# A nanobody against a DinB family protein

The target is a DinB family protein from Bacteroidota.

Target sequence: MKTYCKQNLEEIKNLVAQLSNEQYTYASKLLSEATIGQHVRHILEFYQSVFNGLDSKIVNYDHRKRNLSIETDKDFAIQIMDSINTRLALEIADEPLVLEGNFCAEEGNQIQIKTTLFRELAYCLEHSIHHQALIKVGLLELNCASIIDETFGLAPATIRYKKECAQ

Starting nanobody, numbered sequentially rather than by an antibody scheme: EVQLVESGGGLVQPGGSLRLSCAASGRTDSVYTYGWFRQAPGKGRELVASIQADDGTTYYPDSVEGRFTISRDNAKRMVYLQMNSLRAEDTAVYYCAALAEITPRDDTVYWGQGTQVTVSS

Here is the predicted structure of the unmutated complex.
Amino acid sequence: MKTYCKQNLEEIKNLVAQLSNEQYTYASKLLSEATIGQHVRHILEFYQSVFNGLDSKIVNYDHRKRNLSIETDKDFAIQIMDSINTRLALEIADEPLVLEGNFCAEEGNQIQIKTTLFRELAYCLEHSIHHQALIKVGLLELNCASIIDETFGLAPATIRYKKECAQ
Amino acid sequence: EVQLVESGGGLVQPGGSLRLSCAASGRTDSVYTYGWFRQAPGKGRELVASIQADDGTTYYPDSVEGRFTISRDNAKRMVYLQMNSLRAEDTAVYYCAALAEITPRDDTVYWGQGTQVTVSS
């Protein structure tokens, strides 16, 4: 699980390193004024929420710490990606956690679900792939889609299917 | 809603100092991060300092690190930018910004009107 998360973050880091800060913060019409930086911040803050929950054994993505610098300074975002990758390299074993959140549209309905560290990392990876698909839309609007390969933002199963059909 | 009003801009000589102020009002308890940005003519808006509302952690890009300092006064609902050793390339409109919660899963950035800083000999 950790290896797949690290590989995915390296893909995002390679993209972000190639953008100007103006491109990173460009308000996309196709994304309802969202920026590539906003999507990158969402990806990174989910990973941070998991790691920040390890002491209490509780993960709550609704209460995640949010940092404007991640979405507005591409170099800072790269530093955060490197920090997450270092943490993933040090994390050795799966462990029980509790996922806490409100899954209803109405307030006041907090529930707790049994989960594990590796299950939440798998969710972070799937969440990342989803935001990467949105980042791809922003890149197309900027005429920068050539800086990513065709597998960017694709689920692993989709990549495997494409490899089979190419033969 | 969060409202931000900047003040303290002006003309200053190279090597001089200037302190910008940002008065925050409204739902300031919903703010995660305050930041200062600048925009020079013909350029994009660039972050120059940020401060986390909960623990006071700061961040500065390399271009201003060691010269600029962000700080807060929670009692006065003020955010400050102390700018020292000013250079001609620091000339820009400076904006106060706040990343604030709208819902547990959604947030937005509120901007001030901007204040002009001109560094000229």
């Amino acid at each position: 699980m950790k290896t797949y998360c690290k590989q995915n973050l390296e893909e995002i880091k390679n993209l972000v390193a190639q953008l100007s800060n103006e491109q990173y913060t460009y308000a996309s019409k196709l994304l309802s004024e969202a920026t590539i930086g906003q999507h990158v911040r969402h990806i990174l803050e989910f990973y941070q929420s998991v790691f920040n929950g390890l002491d209490s054994k509780i993960v709550n993505y609704d209460h995640r710490k949010r940092n404007l610098s991640i979405e507005t300074d591409k170099d800072f975002a790269i530093q955060i990606m490197d920090s997450i990758n270092t943490r993933l390299a040090l994390e050795i074993a799966d462990e029980p956690l509790v996922l806490e959140g409100n899954f209803c549209a109405e307030e006041g309905n907090q529930i707790q679900i049994k989960t594990t560290l590796f299950r939440e990392l798998a969710y972070c990876l799937e969440h990342s792939i989803h935001h990467q698909a949105l980042i791809k839309v922003g890149l197309l609007e900027l005429n920068c889609a050539s800086i990513i390969d065709e597998t960017f933002g694709l689920a692993p199963a989709t990549i495997r299917y494409k490899k089979e059909c190419a033969q | 809603e969060v409202q931000l009003v900047e003040s303290g801009g002006g003309l200053v000589q190279p090597g001089g100092s200037l302190r910008l102020s940002c008065a925050a009002s409204g739902r300031t308890d919903s703010v995660y991060t305050y930041g200062w940005f600048r925009q020079a003519p013909g350029k994009g808006r660039e972050l120059v300092a940020s401060i986390q509302a909960d623990d006071g952690t700061t961040y500065y890009p390399d271009s201003v690190e060691g010269r600029f300092t962000i700080s807060r006064d929670n009692a006065k609902r003020m955010v400050y930018l102390q700018m020292n050793s000013l250079r001609a390339e620091d000339t820009a409109v400076y904006y106060c910004a706040a990343l604030a919660e709208i819902t547990p899963r959604d947030d937005t950035v509120y901007w001030g009107q901007g204040t002009q800083v001109t560094v000229s000999s």

All structures and effects on binding described here were computed, not measured.

## Trial 1

Lysine in place of the nanobody's Asp107, in CDR3, was strongly disfavored by the calculation. The aspartate had formed salt bridges with the target's Arg41 and Arg66, and the variant could not be placed reliably. A positive charge facing these arginines probably turned attraction into repulsion.

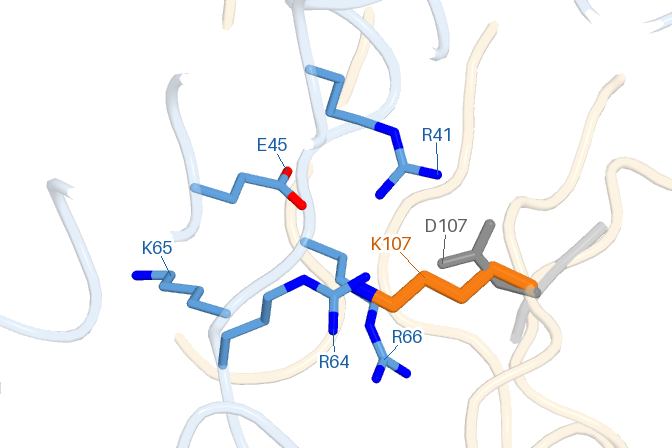
Lysine in place of Asp107, overlaid on the earlier pose near target Arg41, Arg64 and Arg66, with the old side chain gray, the new one orange and target residues blue. These views use one predicted model apiece and draw its polar contacts as dashes; the text goes by what most predictions agree on, which may be fewer bonds.

## Trial 2

With glutamine in place of Tyr32, in CDR1, predicted affinity was higher. Tyrosine had rested against the target's Arg66 and hydrogen-bonded to it; the slimmer glutamine stayed against that residue and bonded to its backbone.

Elsewhere, the nanobody's Glu101 gained a salt bridge and packing with Arg66, and the backbone of its Thr103 gained a hydrogen bond to the same arginine. Its Asp55 lost a salt bridge to target Lys65, and its Arg105 stopped packing against target Asp62. Removing the ring may have let CDR3 close around Arg66. This variant became the best design so far.

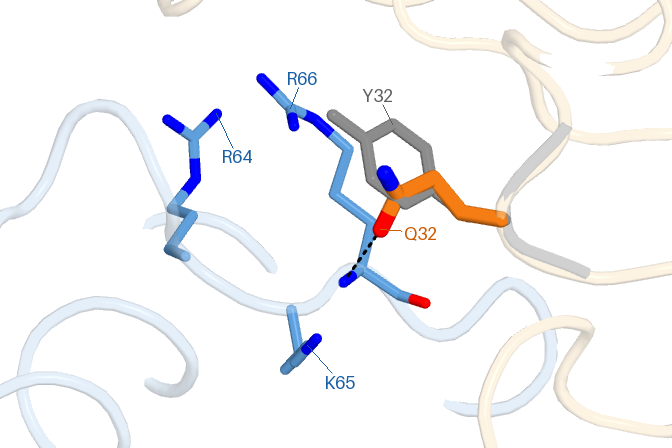
Glutamine in place of Tyr32, beside target Arg64, Lys65 and Arg66.

## Trial 3

Lysine in place of Ser50, in CDR2, ranked far worse than the best design so far. Serine had made a hydrogen bond to the target's Ser69, whereas the variant had no dependable binding position. A long, charged side chain may not have fitted where a small hydroxyl had served.

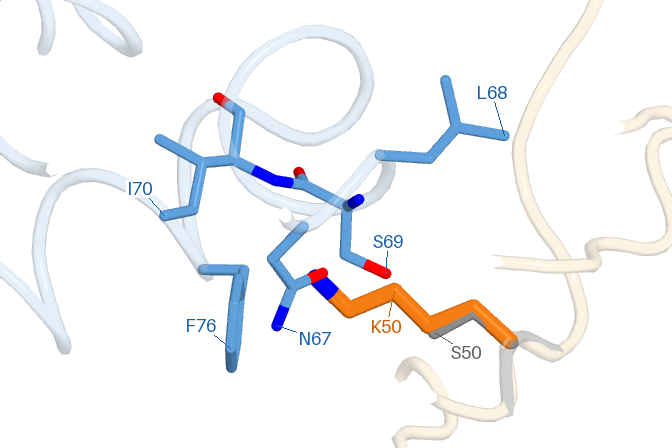
Lysine in place of Ser50, overlaid on the earlier pose near target Asn67, Leu68 and Ser69.

## Trial 4

Alanine in place of Ser50, together with lysine in place of Thr103 in CDR3, greatly reduced predicted binding. The model became uncertain. Alanine lacked the hydroxyl that had bonded to target Ser69, while lysine brought positive charge to a position whose backbone had bonded to target Arg66. Either swap, or both, could have been responsible.

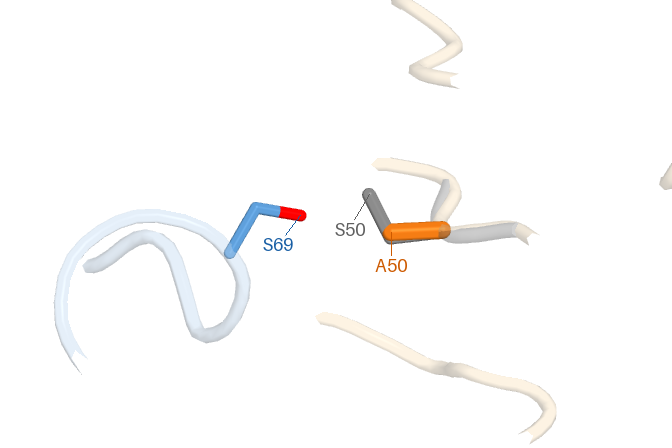
Alanine in place of Ser50, overlaid on the earlier pose beside target Ser69.

## Trial 5

The modelled interface deteriorated sharply with isoleucine in place of Leu99, in CDR3. Leucine had lain against the target's Arg66, Asn67 and Leu68, and no trustworthy arrangement emerged for its isomer. Isoleucine is similarly hydrophobic but branches closer to the backbone, which suggests that shape mattered here.

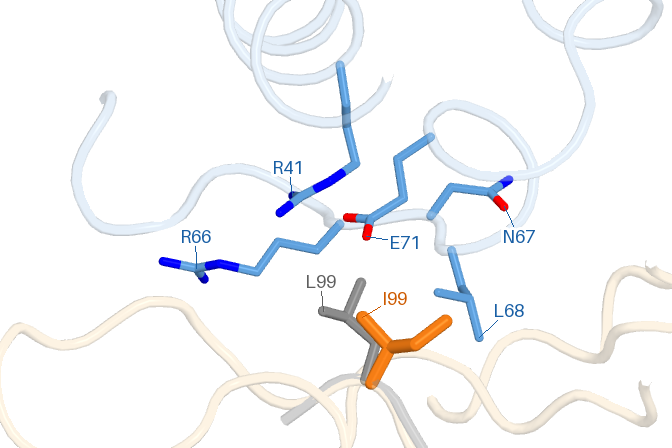
Isoleucine in place of Leu99, overlaid on the earlier pose near target Arg66, Asn67 and Leu68.

## Trial 6

Phenylalanine in place of Tyr59, in CDR2, gave much lower predicted affinity. Tyrosine had pressed against the target's Asp73 and Phe76 and hydrogen-bonded to Asp73. The variant kept the ring, yet its placement was unreliable, so the hydroxyl appeared to be an important partner for the aspartate.

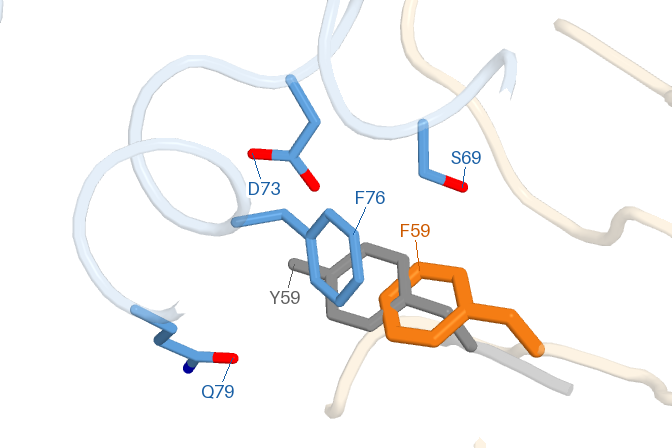
Phenylalanine in place of Tyr59, near target Asp73 and Phe76.

## Trial 7

Valine in place of Pro104, in CDR3, ranked far below the best design so far. Proline had sat against the target's Asp62 while its backbone hydrogen-bonded to target Arg64 and Arg66. The variant's binding geometry was unresolved. Proline's ring restricts the backbone and may have held the loop in position for those bonds.

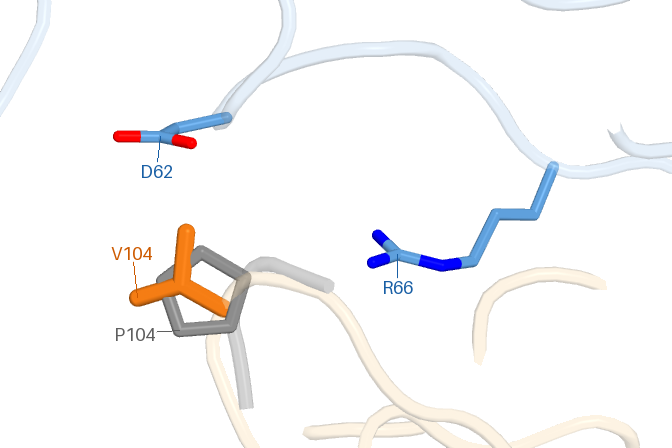
Valine in place of Pro104, overlaid on the earlier pose near target Asp62 and Arg66.

## Trial 8

The calculation strongly disfavored phenylalanine in place of Ser50. As with lysine, the hydroxyl that bonded to target Ser69 was gone and no convincing complex resulted. All the replacements so far were consistent with a need for a small hydrogen-bonding residue, although alanine had not been tested alone.

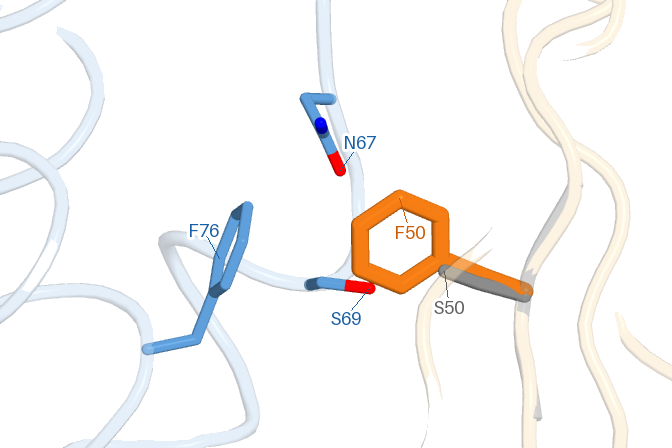
Phenylalanine in place of Ser50, overlaid on the earlier pose near target Asn67, Ser69 and Phe76.

## Trial 9

Predicted binding fell steeply with serine in place of Asp54, in CDR2. Aspartate had contacted the target's Lys65 and formed a salt bridge with it. Serine, shorter and neutral, could not supply that pairing, and the model was inconclusive. The charge may have mattered especially because the nanobody's Asp55 no longer bridged to this lysine.

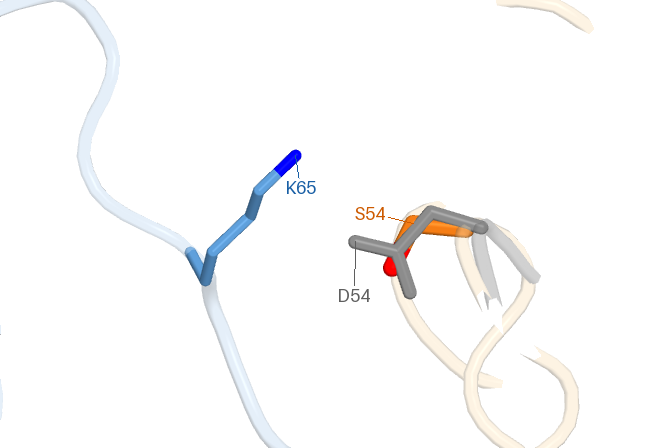
Serine in place of Asp54, overlaid on the earlier pose beside target Lys65.

## Trial 10

Asparagine in place of Asp107 ranked far worse. In the best design so far, the aspartate bridged to target Arg41, Arg64 and Arg66, despite lying near the like charge of target Glu71. Asparagine kept roughly the same shape but gave no reliable complex. Together with the lysine result, this suggested that the negative charge itself was needed.

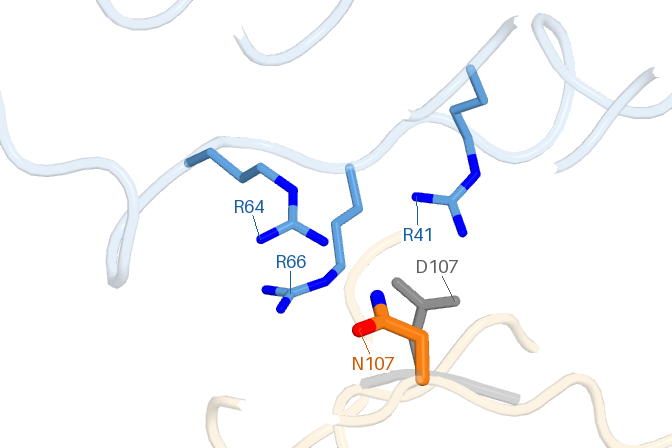
Asparagine in place of Asp107, overlaid on the earlier pose near target Arg41, Arg64 and Arg66.

## Trial 11

With arginine in place of Leu99, predicted affinity was much lower. Leucine's packing along target Arg66, Asn67 and Leu68 gave way to an uncertain model. Positive charge near Arg66 could have contributed, but the neutral isoleucine had also fared poorly, making loss of leucine's fit the likelier common cause.

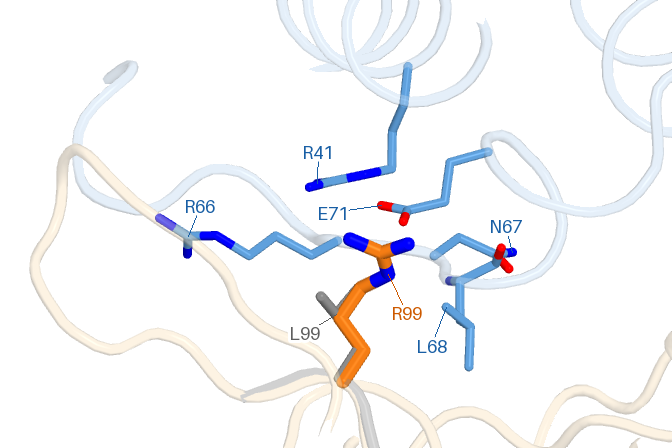
Arginine in place of Leu99, overlaid on the earlier pose near target Arg41, Arg66 and Leu68.

## Trial 12

Glycine in place of Glu101, in CDR3, made the modelled interface deteriorate badly. Glutamate had provided both packing and a salt bridge to the target's Arg66, and the variant's position was doubtful. Glycine removed that side chain and may also have loosened the loop.

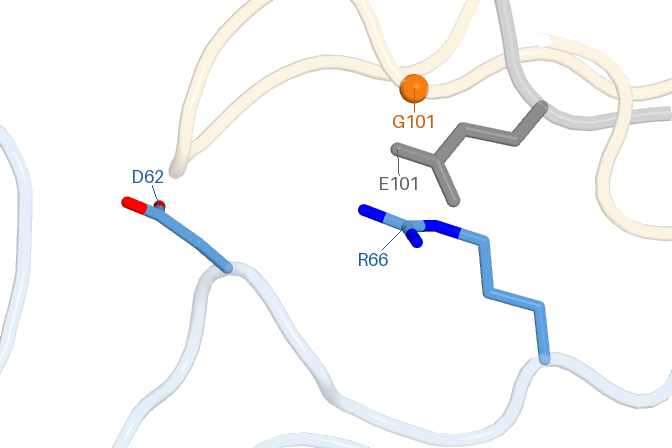
Glycine in place of Glu101, near target Asp62 and Arg66.

## Trial 13

Glycine in place of Ala97, at the base of CDR3, was favored by the calculation. Alanine had only grazed the target's Leu68, and glycine made no lasting contact. The nanobody's Thr103 lost its backbone hydrogen bond to target Arg66, while its Asp107 was no longer close to target Glu71. A small loop shift may have eased that repulsion, but the contacts did not clearly explain the gain. The swap joined Gln32 in the best design so far.

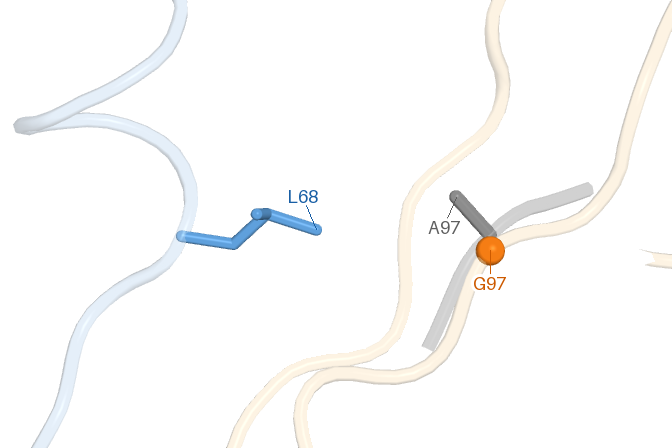
Glycine in place of Ala97, beside target Leu68.

## Trial 14

Serine in place of Pro104 greatly reduced predicted binding. Proline had still supplied packing against target Asp62 and backbone bonds to target Arg64 and Arg66; with serine, no clear arrangement was found. Since hydrophobic and polar replacements had both ranked poorly, proline's hold on the loop's shape seemed the best explanation.

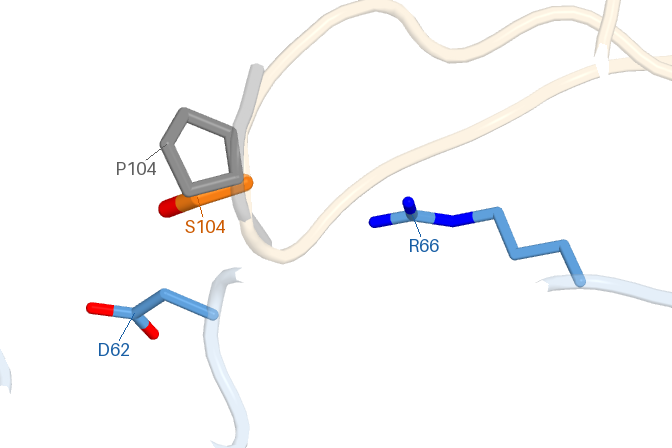
Serine in place of Pro104, near target Asp62 and Arg66.

## Trial 15

Methionine in place of Thr33, in CDR1, was heavily disfavored by the calculation. Threonine had hydrogen-bonded to the target backbone at Arg66 and Leu68 and nestled against Leu68. The variant could not be positioned with any certainty. Methionine, longer and without a hydroxyl, probably could not preserve this close polar fit.

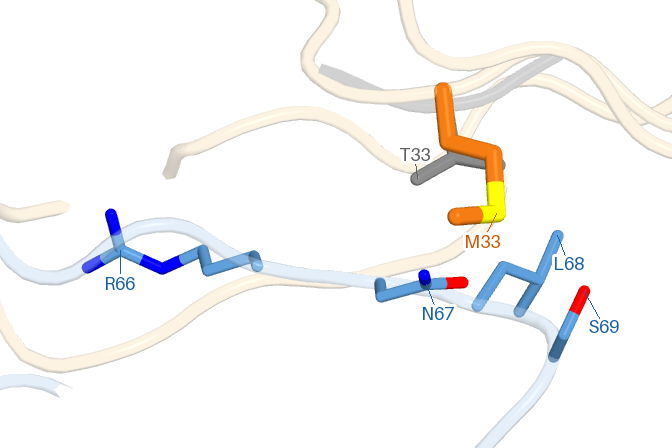
Methionine in place of Thr33, overlaid on the earlier pose near target Arg66, Asn67 and Leu68.

## Trial 16

Aspartate in place of Gln32, together with tyrosine in place of Asp106 in CDR3, improved predicted binding. Position 32 stayed against the target's Arg66 but exchanged a hydrogen bond to its backbone for a salt bridge. The nanobody's Asp106 had only brushed that arginine, and tyrosine made no persistent target contact. The new charge pair was a plausible cause, but neither swap was tested alone. Both were kept.

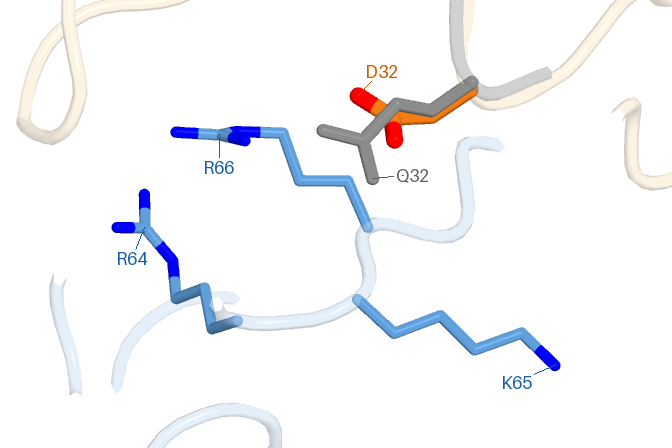
Aspartate in place of Gln32, beside target Arg64, Lys65 and Arg66.

## The final design and what the predictions favor

The best design overall carried Asp32, Gly97 and Tyr106. It ranked far better than the starting nanobody, and its interface was predicted with confidence.

Final sequence: EVQLVESGGGLVQPGGSLRLSCAASGRTDSVDTYGWFRQAPGKGRELVASIQADDGTTYYPDSVEGRFTISRDNAKRMVYLQMNSLRAEDTAVYYCGALAEITPRYDTVYWGQGTQVTVSS

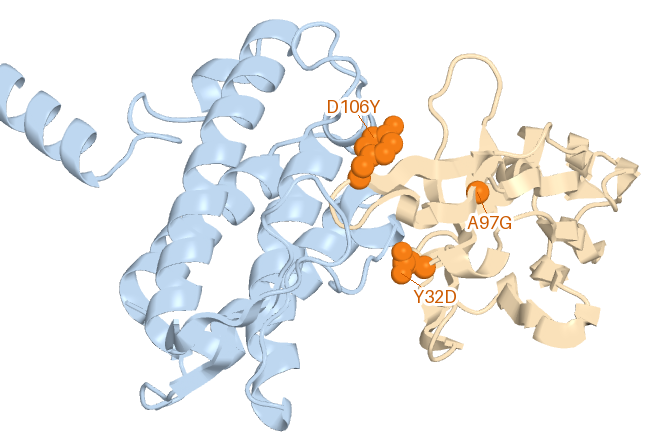
The final complex, with the target pale blue, the nanobody pale orange and side chains differing from the start shown as orange spheres.

The predictions favor a binder that surrounds the target's basic loop, Arg64 to Arg66, with negative charge. On the nanobody, Asp107 paired with target Arg41, Arg64 and Arg66, Glu101 with Arg66, and Asp54 with Lys65. Asp32 also paired with Arg66, although its separate benefit remained unknown.

They also favor short hydroxyl-bearing side chains at nanobody positions 33 and 50, facing the target backbone and Ser69 respectively, and tyrosine at 59, facing target Asp73 and Phe76. Leucine at 99 and proline at 104 appeared to supply precise packing and loop shape. The nanobody's Phe37 and Val109 covered target Leu68, but were never varied.

The swaps to avoid, on these predictions, are those that remove or reverse the charges at 54, 101 and 107, take away the hydroxyls at 33, 50 and 59, or reshape 99 and 104, even conservatively. Room for change lay at position 32 and at the peripheral positions 97 and 106.